The binder covers a patch of mixed greasy and charged surface, built mostly from loops with a helix alongside, on a cystatin domain-containing protein from the carp Cyprinus carpio.

Target sequence: MIMSRRRRSSSSAQLERQPLLLLLVNLRISRTMGGSNSSTAVMSDWSPVKPVTPEVKRMCLEMKSQVEESAGVNFAVYIPVDFISTNECGINYTYVIKVDVGGETCVHVKIFQAAGGERNVQDTRYPKSNSDPLFPF

The starting binder is an 83-residue miniprotein with two main helices: DEEEEEDDEDIDEEYRRQKRQKERYARRLLRELERLRARGGLSPKELEKEEDRAADEIIMMYMWLEQQYKRAKAEREAKKAAA

Structure prediction before any mutation:
């Protein structure tokens, strides 16, 4: 039934009306679809949400062009505000950064930094509300 | 002790608040997936990829919330031990 929801109507109204069932469906989706490797690797030790440091802010500002390319939008307002981070045994850092883009709207940006110092934007989530949670993705 | 109960209650209240925020977000994300599926225009493989991404995000979000909660409790205990 869960695997077939994408082929049939999936009873989307039922999912929206039953929050506990929605949560259970979410857990089943992850269990049936996710390989243990991908789930385990992504759920390493992520930091709490912290205000951007000068270094994280600079990195995020330097990567603005890649963020805009990923999001498909040019941002007139681009103010990094909060972030979370993780690393692989003290090497290869990944950052997820909340960036205020004006109008009560944010972009959430995922940036990878390799041990050699190379950086790239791996993904973005846009548009986001200022009230949307910042979490690892 | 009343001070200890208030501190633990604040941590628990913050956990419940964040859990509700994340539940609302998860429901919104799943509704967006249903709209995407109903609209058409994606192949079954493309839709499956979007569903996998959403599932991973939701699981990551809840697992991370649990890690934050455990960390807050551990820090409270360390503060009590230092006092």
């Amino acid at each position: 039934m869960i695997m077939s929801r994408r082929r049939r109507s999936s009873s989307s109204a039922q999912l929206e009306r039953q929050p506990l069932l929605l949560l259970l469906v979410n857990l089943r989706i992850s269990r049936t679809m996710g390989g243990s490797n991908s789930s385990t690797a992504v759920m390493s030790d992520w930091s709490p949400v912290k205000p951007v440091t000068p270094e994280v802010k600079r990195m995020c500002l330097e990567m603005k062009s890649q963020v805009e390319e990923s999001a498909g939008v040019n941002f007139a307002v681009y103010i990094p505000v909060d972030f979370i981070s993780t690393n692989e045994c003290g090497i290869n850092y990944t950052y997820v950064i909340k960036v205020d883009v004006g109008g009560e709207t944010c972009v959430h940006v995922k940036i990878f930094q390799a041990a050699g110092g190379e950086r790239n934007v791996q993904d973005t989530r846009y548009p986001k509300s200022n009230s949307d949670p910042l979490f690892p993705f | 002790d009343e001070e200890e109960e208030e501190d633990d209650e604040d941590i628990d209240e913050e956990y419940r608040r964040q859990k509700r925020q994340k539940e609302r977000y998860a429901r919104r994300l799943l509704r967006e997936l249903e709209r995407l599926r109903a609209r058409g225009g994606l192949s079954p493989k493309e839709l499956e990829k979007e569903e996998d991404r959403a599932a991973d995000e939701i699981i990551m979000m809840y697992m991370w919330l649990e890690q934050q909660y455990k960390r807050a409790k551990a820090e409270r205990e360390a503060k009590k031990a230092a006092a």

Every structure and effect on binding described here is a computer prediction, with no laboratory test behind it. Each step makes replacements in the working design, the best binder so far.

## Step 1

After D56Y, M60W and M61I, does predicted binding go down? Yes, sharply. On the binder's second helix, M60 rests against target M43 and P136, and M61 against target F135, while D56 has no steady partner. A bulky ring and a branched chain may fit worse than flexible methionines, but the variant has no reliable pose to confirm this.

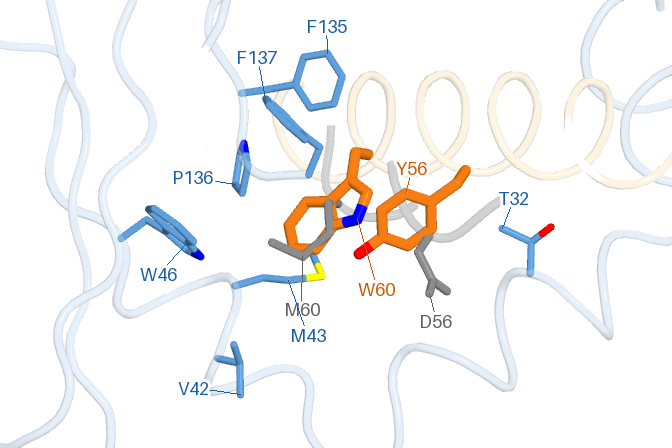
M60W and D56Y near target M43, F135 and P136, with old side chains gray, new ones orange and target residues blue. Here and below, any dashes link polar atoms that lie close in one sampled model; the text counts only contacts that most of the models share.

## Step 2

What do E51D and E57W do to the modelled interaction? They loosen it greatly. Binder E51 makes no lasting contact, but E57 forms a salt bridge with target R125 and leans on F135. No trustworthy pose emerges, though tryptophan cannot supply that charge pair, a plausible cause.

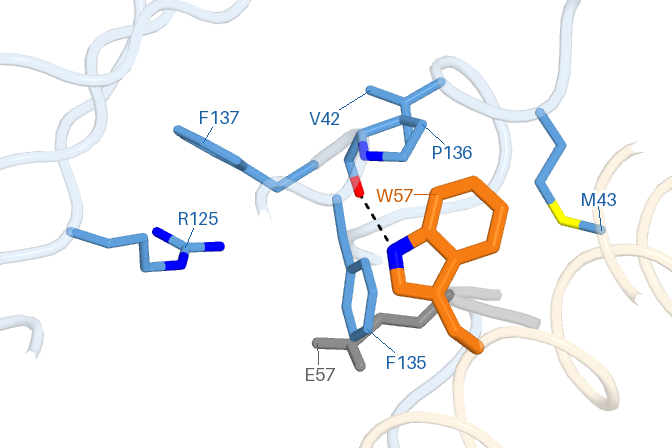
E57W near target R125 and F135.

## Step 3

If the working design acquires R28Q and E51S, which way would predicted binding move? Probably nowhere. On the binder's first helix, R28 pairs with target D132 but sits near the like-charged K128. Glutamine only grazes D132, so lost attraction and relieved repulsion may cancel. The pose shifts, and position 51 still has no partner.

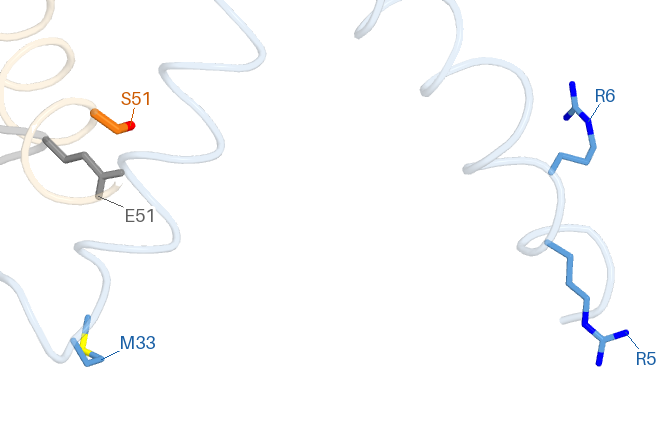
E51S with target R5, R6 and M33.

## Step 4

Does computed binding fall after Y25Q and R71K? Yes, steeply, leaving no dependable pose. Binder Y25 lies on target P133 and F135 and hydrogen-bonds to K128. Binder R71 engages target D45, P48 and the W46 backbone. Glutamine lacks the ring and lysine offers fewer hydrogen bonds, so either could be responsible.

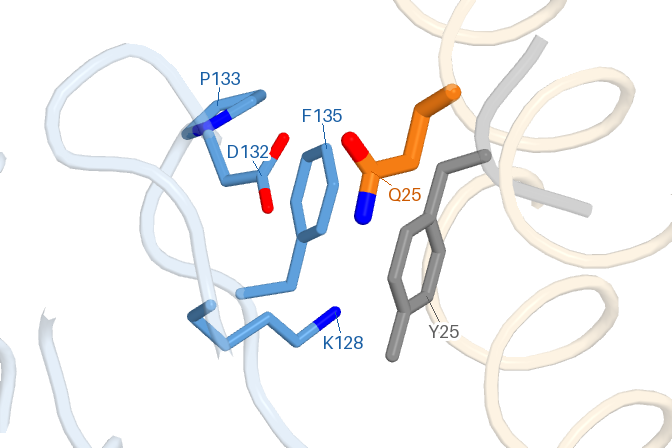
Y25Q near target K128, P133 and F135.

## Step 5

How do R37G, E48Y and M61W affect the predicted interaction? They loosen it, and the pose becomes uncertain. Of the three original residues, only M61 holds the target, at F135. With step 1, this hints that methionine fits best there, although glycine could also destabilize the first helix.

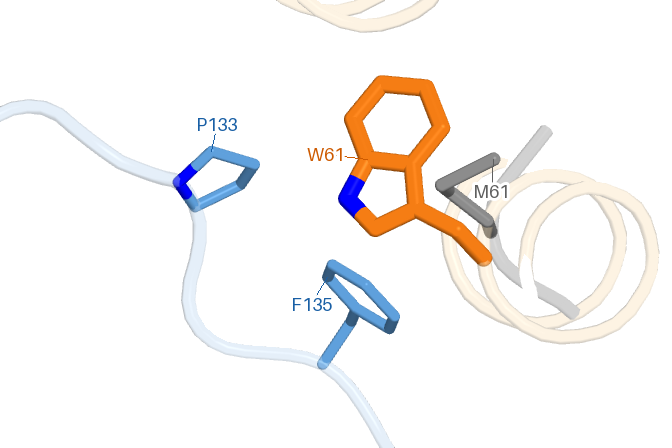
M61W beside target P133 and F135.

## Step 6

With E51Q, E57V and I58Q, where would modelled binding head? Far downward, with no convincing pose. Binder E51 and I58 have no stable contacts to lose, whereas valine at 57 cannot pair with target R125. As in step 2, the missing acid is the likeliest explanation.

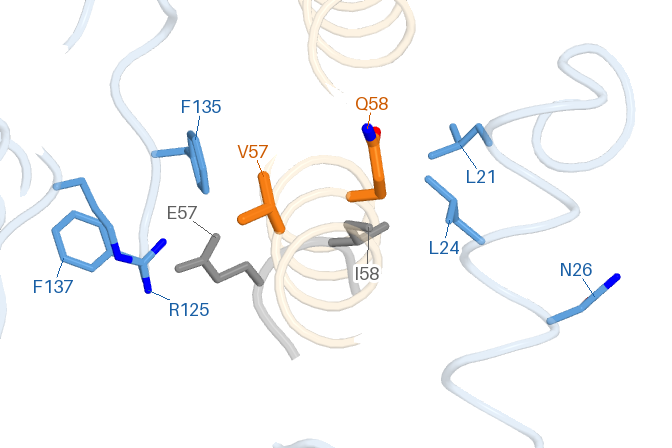
E57V and I58Q with target L21, L24, R125 and F135.

## Step 7

After K22R, R31Y and M60V, is predicted binding lower? No, it stays level. Binder R22 keeps the contact with target P133, and Y31 finds no partner. In a shifted pose, V60 trades target M43 for F135 and keeps P136, while binder I59 reaches target I29. Position 60 apparently accepts a smaller hydrophobic residue.

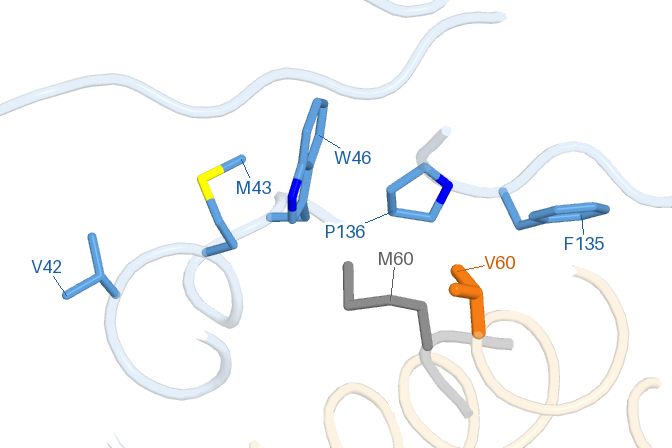
M60V near target M43, F135 and P136.

## Step 8

What do E14Y, E48D and W64Y do to the computed interaction? They tighten it greatly, and all three enter the working design. Positions 14 and 48 make no steady contact before or after. Like tryptophan, Y64 nestles among target M43, W46, V49, I84, F135 and P136 and hydrogen-bonds to the S47 backbone. It gives up target P48 and L134 but adds a bond to the V49 backbone.

A smaller ring with a hydroxyl may suit this greasy pocket's polar edge, though its share of the gain is not isolated. As the pose shifts, binder Q67 meets target D45, and binder Q21 loses its bond to target S131.

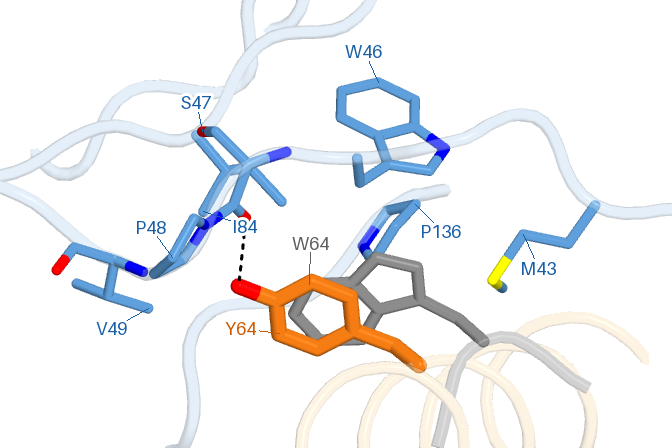
W64Y among target M43, W46, S47, V49 and I84.

## Step 9

Were the working design to gain E51I, E57N and M63F, how would predicted binding move? Far downward. Binder N57 loses the salt bridge to target R125 and only brushes F135 and F137, again implicating the acid. Binder I51 grazes target L24, and F63 stays on target M43, which binder Y64 leaves as the pose shifts.

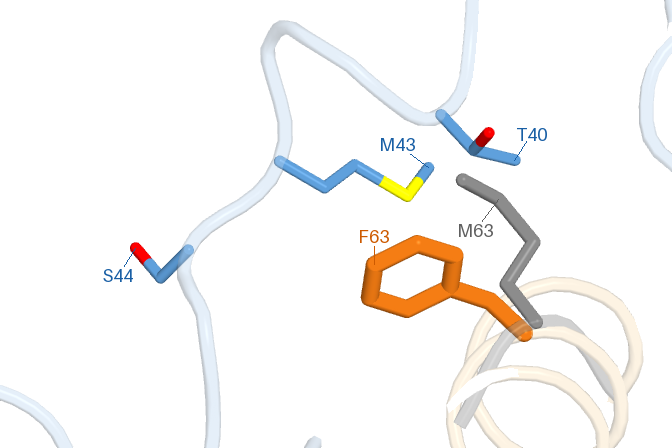
M63F near target M43 and S44, with the old binder laid onto the new pose.

## Step 10

Do Y25F and D52Q lower modelled binding? No, it stays level. Binder F25 loses the hydrogen bond to target K128 but still covers D132, P133 and F135, suggesting that the ring matters more than the hydroxyl. Binder positions 52 and 55 lose touch with target R28 at no apparent cost.

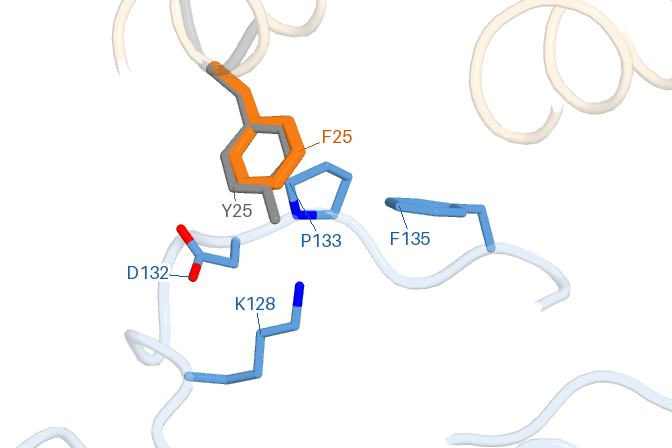
Y25F near target K128, P133 and F135, with the old binder laid onto the new pose.

## Step 11

What becomes of the predicted interaction with K22Q and E23K? It holds. Binder Q22 lets go of target P133, position 23 remains unengaged, and binder Q67 slips off target D45. Both lost contacts look dispensable.

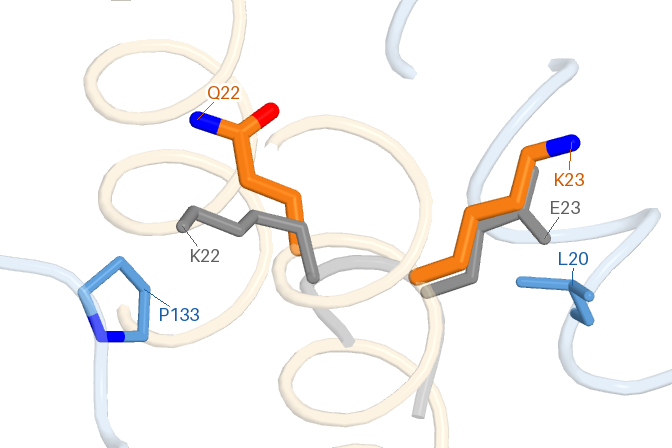
K22Q and E23K with target L20 and P133.

## Step 12

If the working design takes D52V and E57D, which way would computed binding go? Upward, and both are carried forward. Binder D57 keeps the salt bridge to target R125 and the contact with F135, while V52 and A55 lose touch with target R28. A shorter acid may hold the charge pair with less flexibility, but the contacts do not explain the gain or single out either replacement.

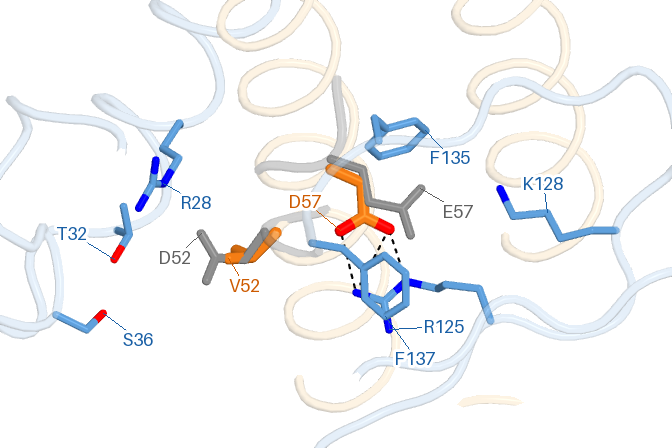
E57D and D52V with target R28, R125 and F135.

## Step 13

After D57E, Y64F and Q68N, does predicted binding drop? Yes, it does. Binder F64 still fills the pocket but, without a hydroxyl, loses its bonds to the target S47 and V49 backbone. The shorter N68 loses a bond to the target W46 backbone, while E57 still pairs with target R125. The lost hydrogen bonds are a reasonable explanation, though the longer acid may contribute.

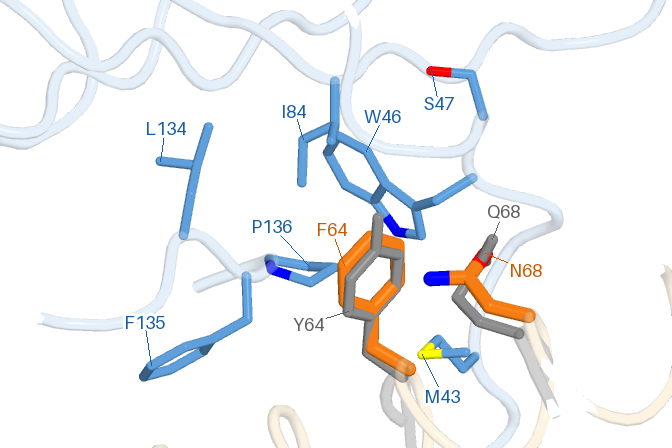
Y64F and Q68N near target M43, W46, S47 and I84.

## Step 14

What do E3D and Q18Y do to the modelled interaction? They loosen it. Binder position 3, in a loop, stays unengaged, and the new Y18 just skims target P133. The pose shifts, bringing binder L30 onto target P19 and binder I58 onto target L20. These contacts do not account for the decline.

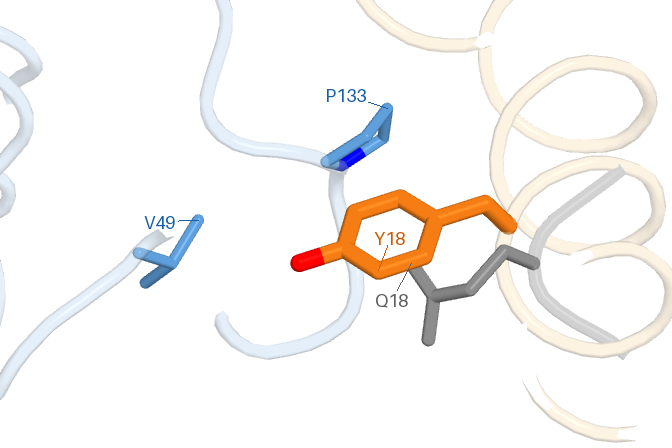
Q18Y with target V49 and P133, with the old binder laid onto the new pose.

## Step 15

Given R27E, M63K and E66N, where would predicted binding move? Probably nowhere. Binder position 27 loses a faint contact with target L20, and K63 still lies on target M43, presumably through its long hydrocarbon stem. In the shifted pose, binder N66 meets target T32 and binder Y64 settles against target V49, without clear benefit.

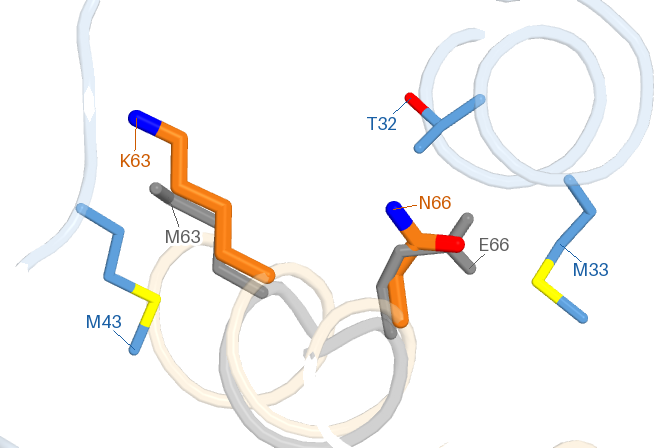
M63K and E66N near target T32 and M43, with the old binder laid onto the new pose.

## Step 16

Does computed binding weaken after Q18Y and Y25F? Yes, it does. Binder Y18 finds no steady partner, F25 keeps its packing but loses the bond to target K128, and binder E51 shifts onto target L24. Since Y25F is tolerated in step 10 and Q18Y also accompanies the decline in step 14, suspicion falls on Q18Y, though the contacts offer no mechanism.

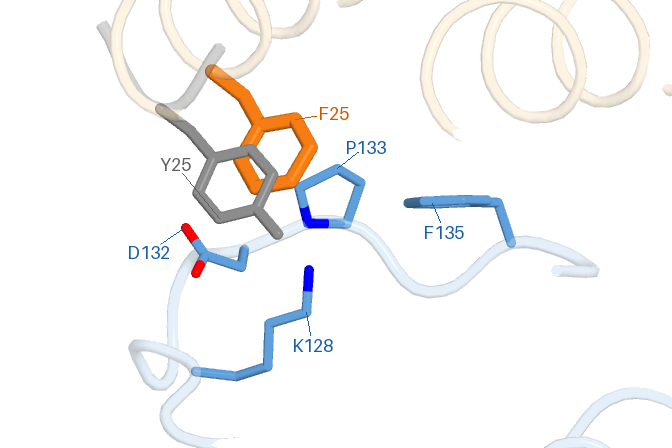
Y25F beside target K128, D132, P133 and F135.

## Step 17

How do R27E and L30M change the predicted interaction? Hardly at all. Binder E27 grazes target L20 as arginine does, and M30 loses leucine's contact with target L24 as the pose shifts. This edge of the interface seems forgiving.

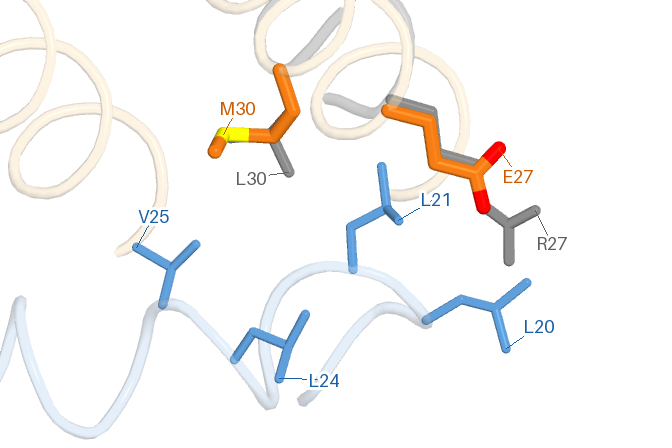
L30M and R27E near target L20, L21 and L24.

## What this target wants

The best design comes from step 12 and carries E14Y, E48D, D52V, E57D and W64Y. It is predicted to bind far better than the start, with a confidently modelled interface.

Final sequence: DEEEEEDDEDIDEYYRRQKRQKERYARRLLRELERLRARGGLSPKELDKEEVRAADDIIMMYMYLEQQYKRAKAEREAKKAAA

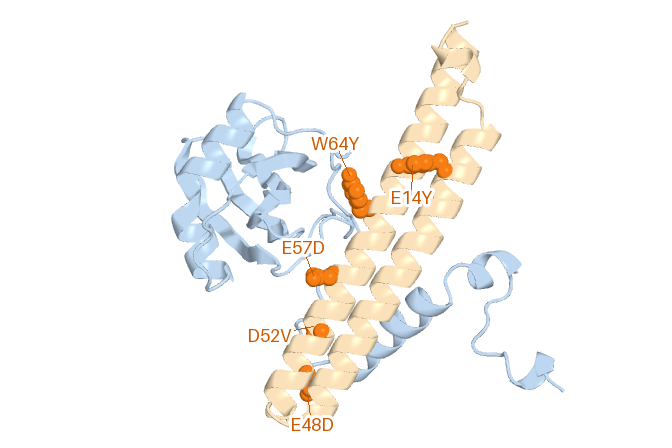
The final complex, with the target pale blue, the binder pale orange and side chains that differ from the start as orange spheres.

The predictions favor tyrosine at binder position 64, filling the pocket around target M43, W46 and I84 while bonding to the S47 and V49 backbone. They favor an acid at 57 facing target R125, aspartate in the best design. Around target P133, F135 and P136, they favor an aromatic ring at binder position 25, methionine at 61 and a modest hydrophobic residue at 60.

Binder Q67, Q68 and R71 add polar contacts along target S44 to W46. In the final model, binder D48 and E51 also pair with target R31, and binder D56 with target R28, though their value is not established. Binder positions 22, 27, 28 and 30 appear tolerant.

The predictions disfavor removing the charge at 57, tryptophan at 60 or 61, tyrosine at 18, and losing the ring at 25 or the hydrogen bonds at 64 and 68. Each warning is an inference, since these replacements all come in combination with others.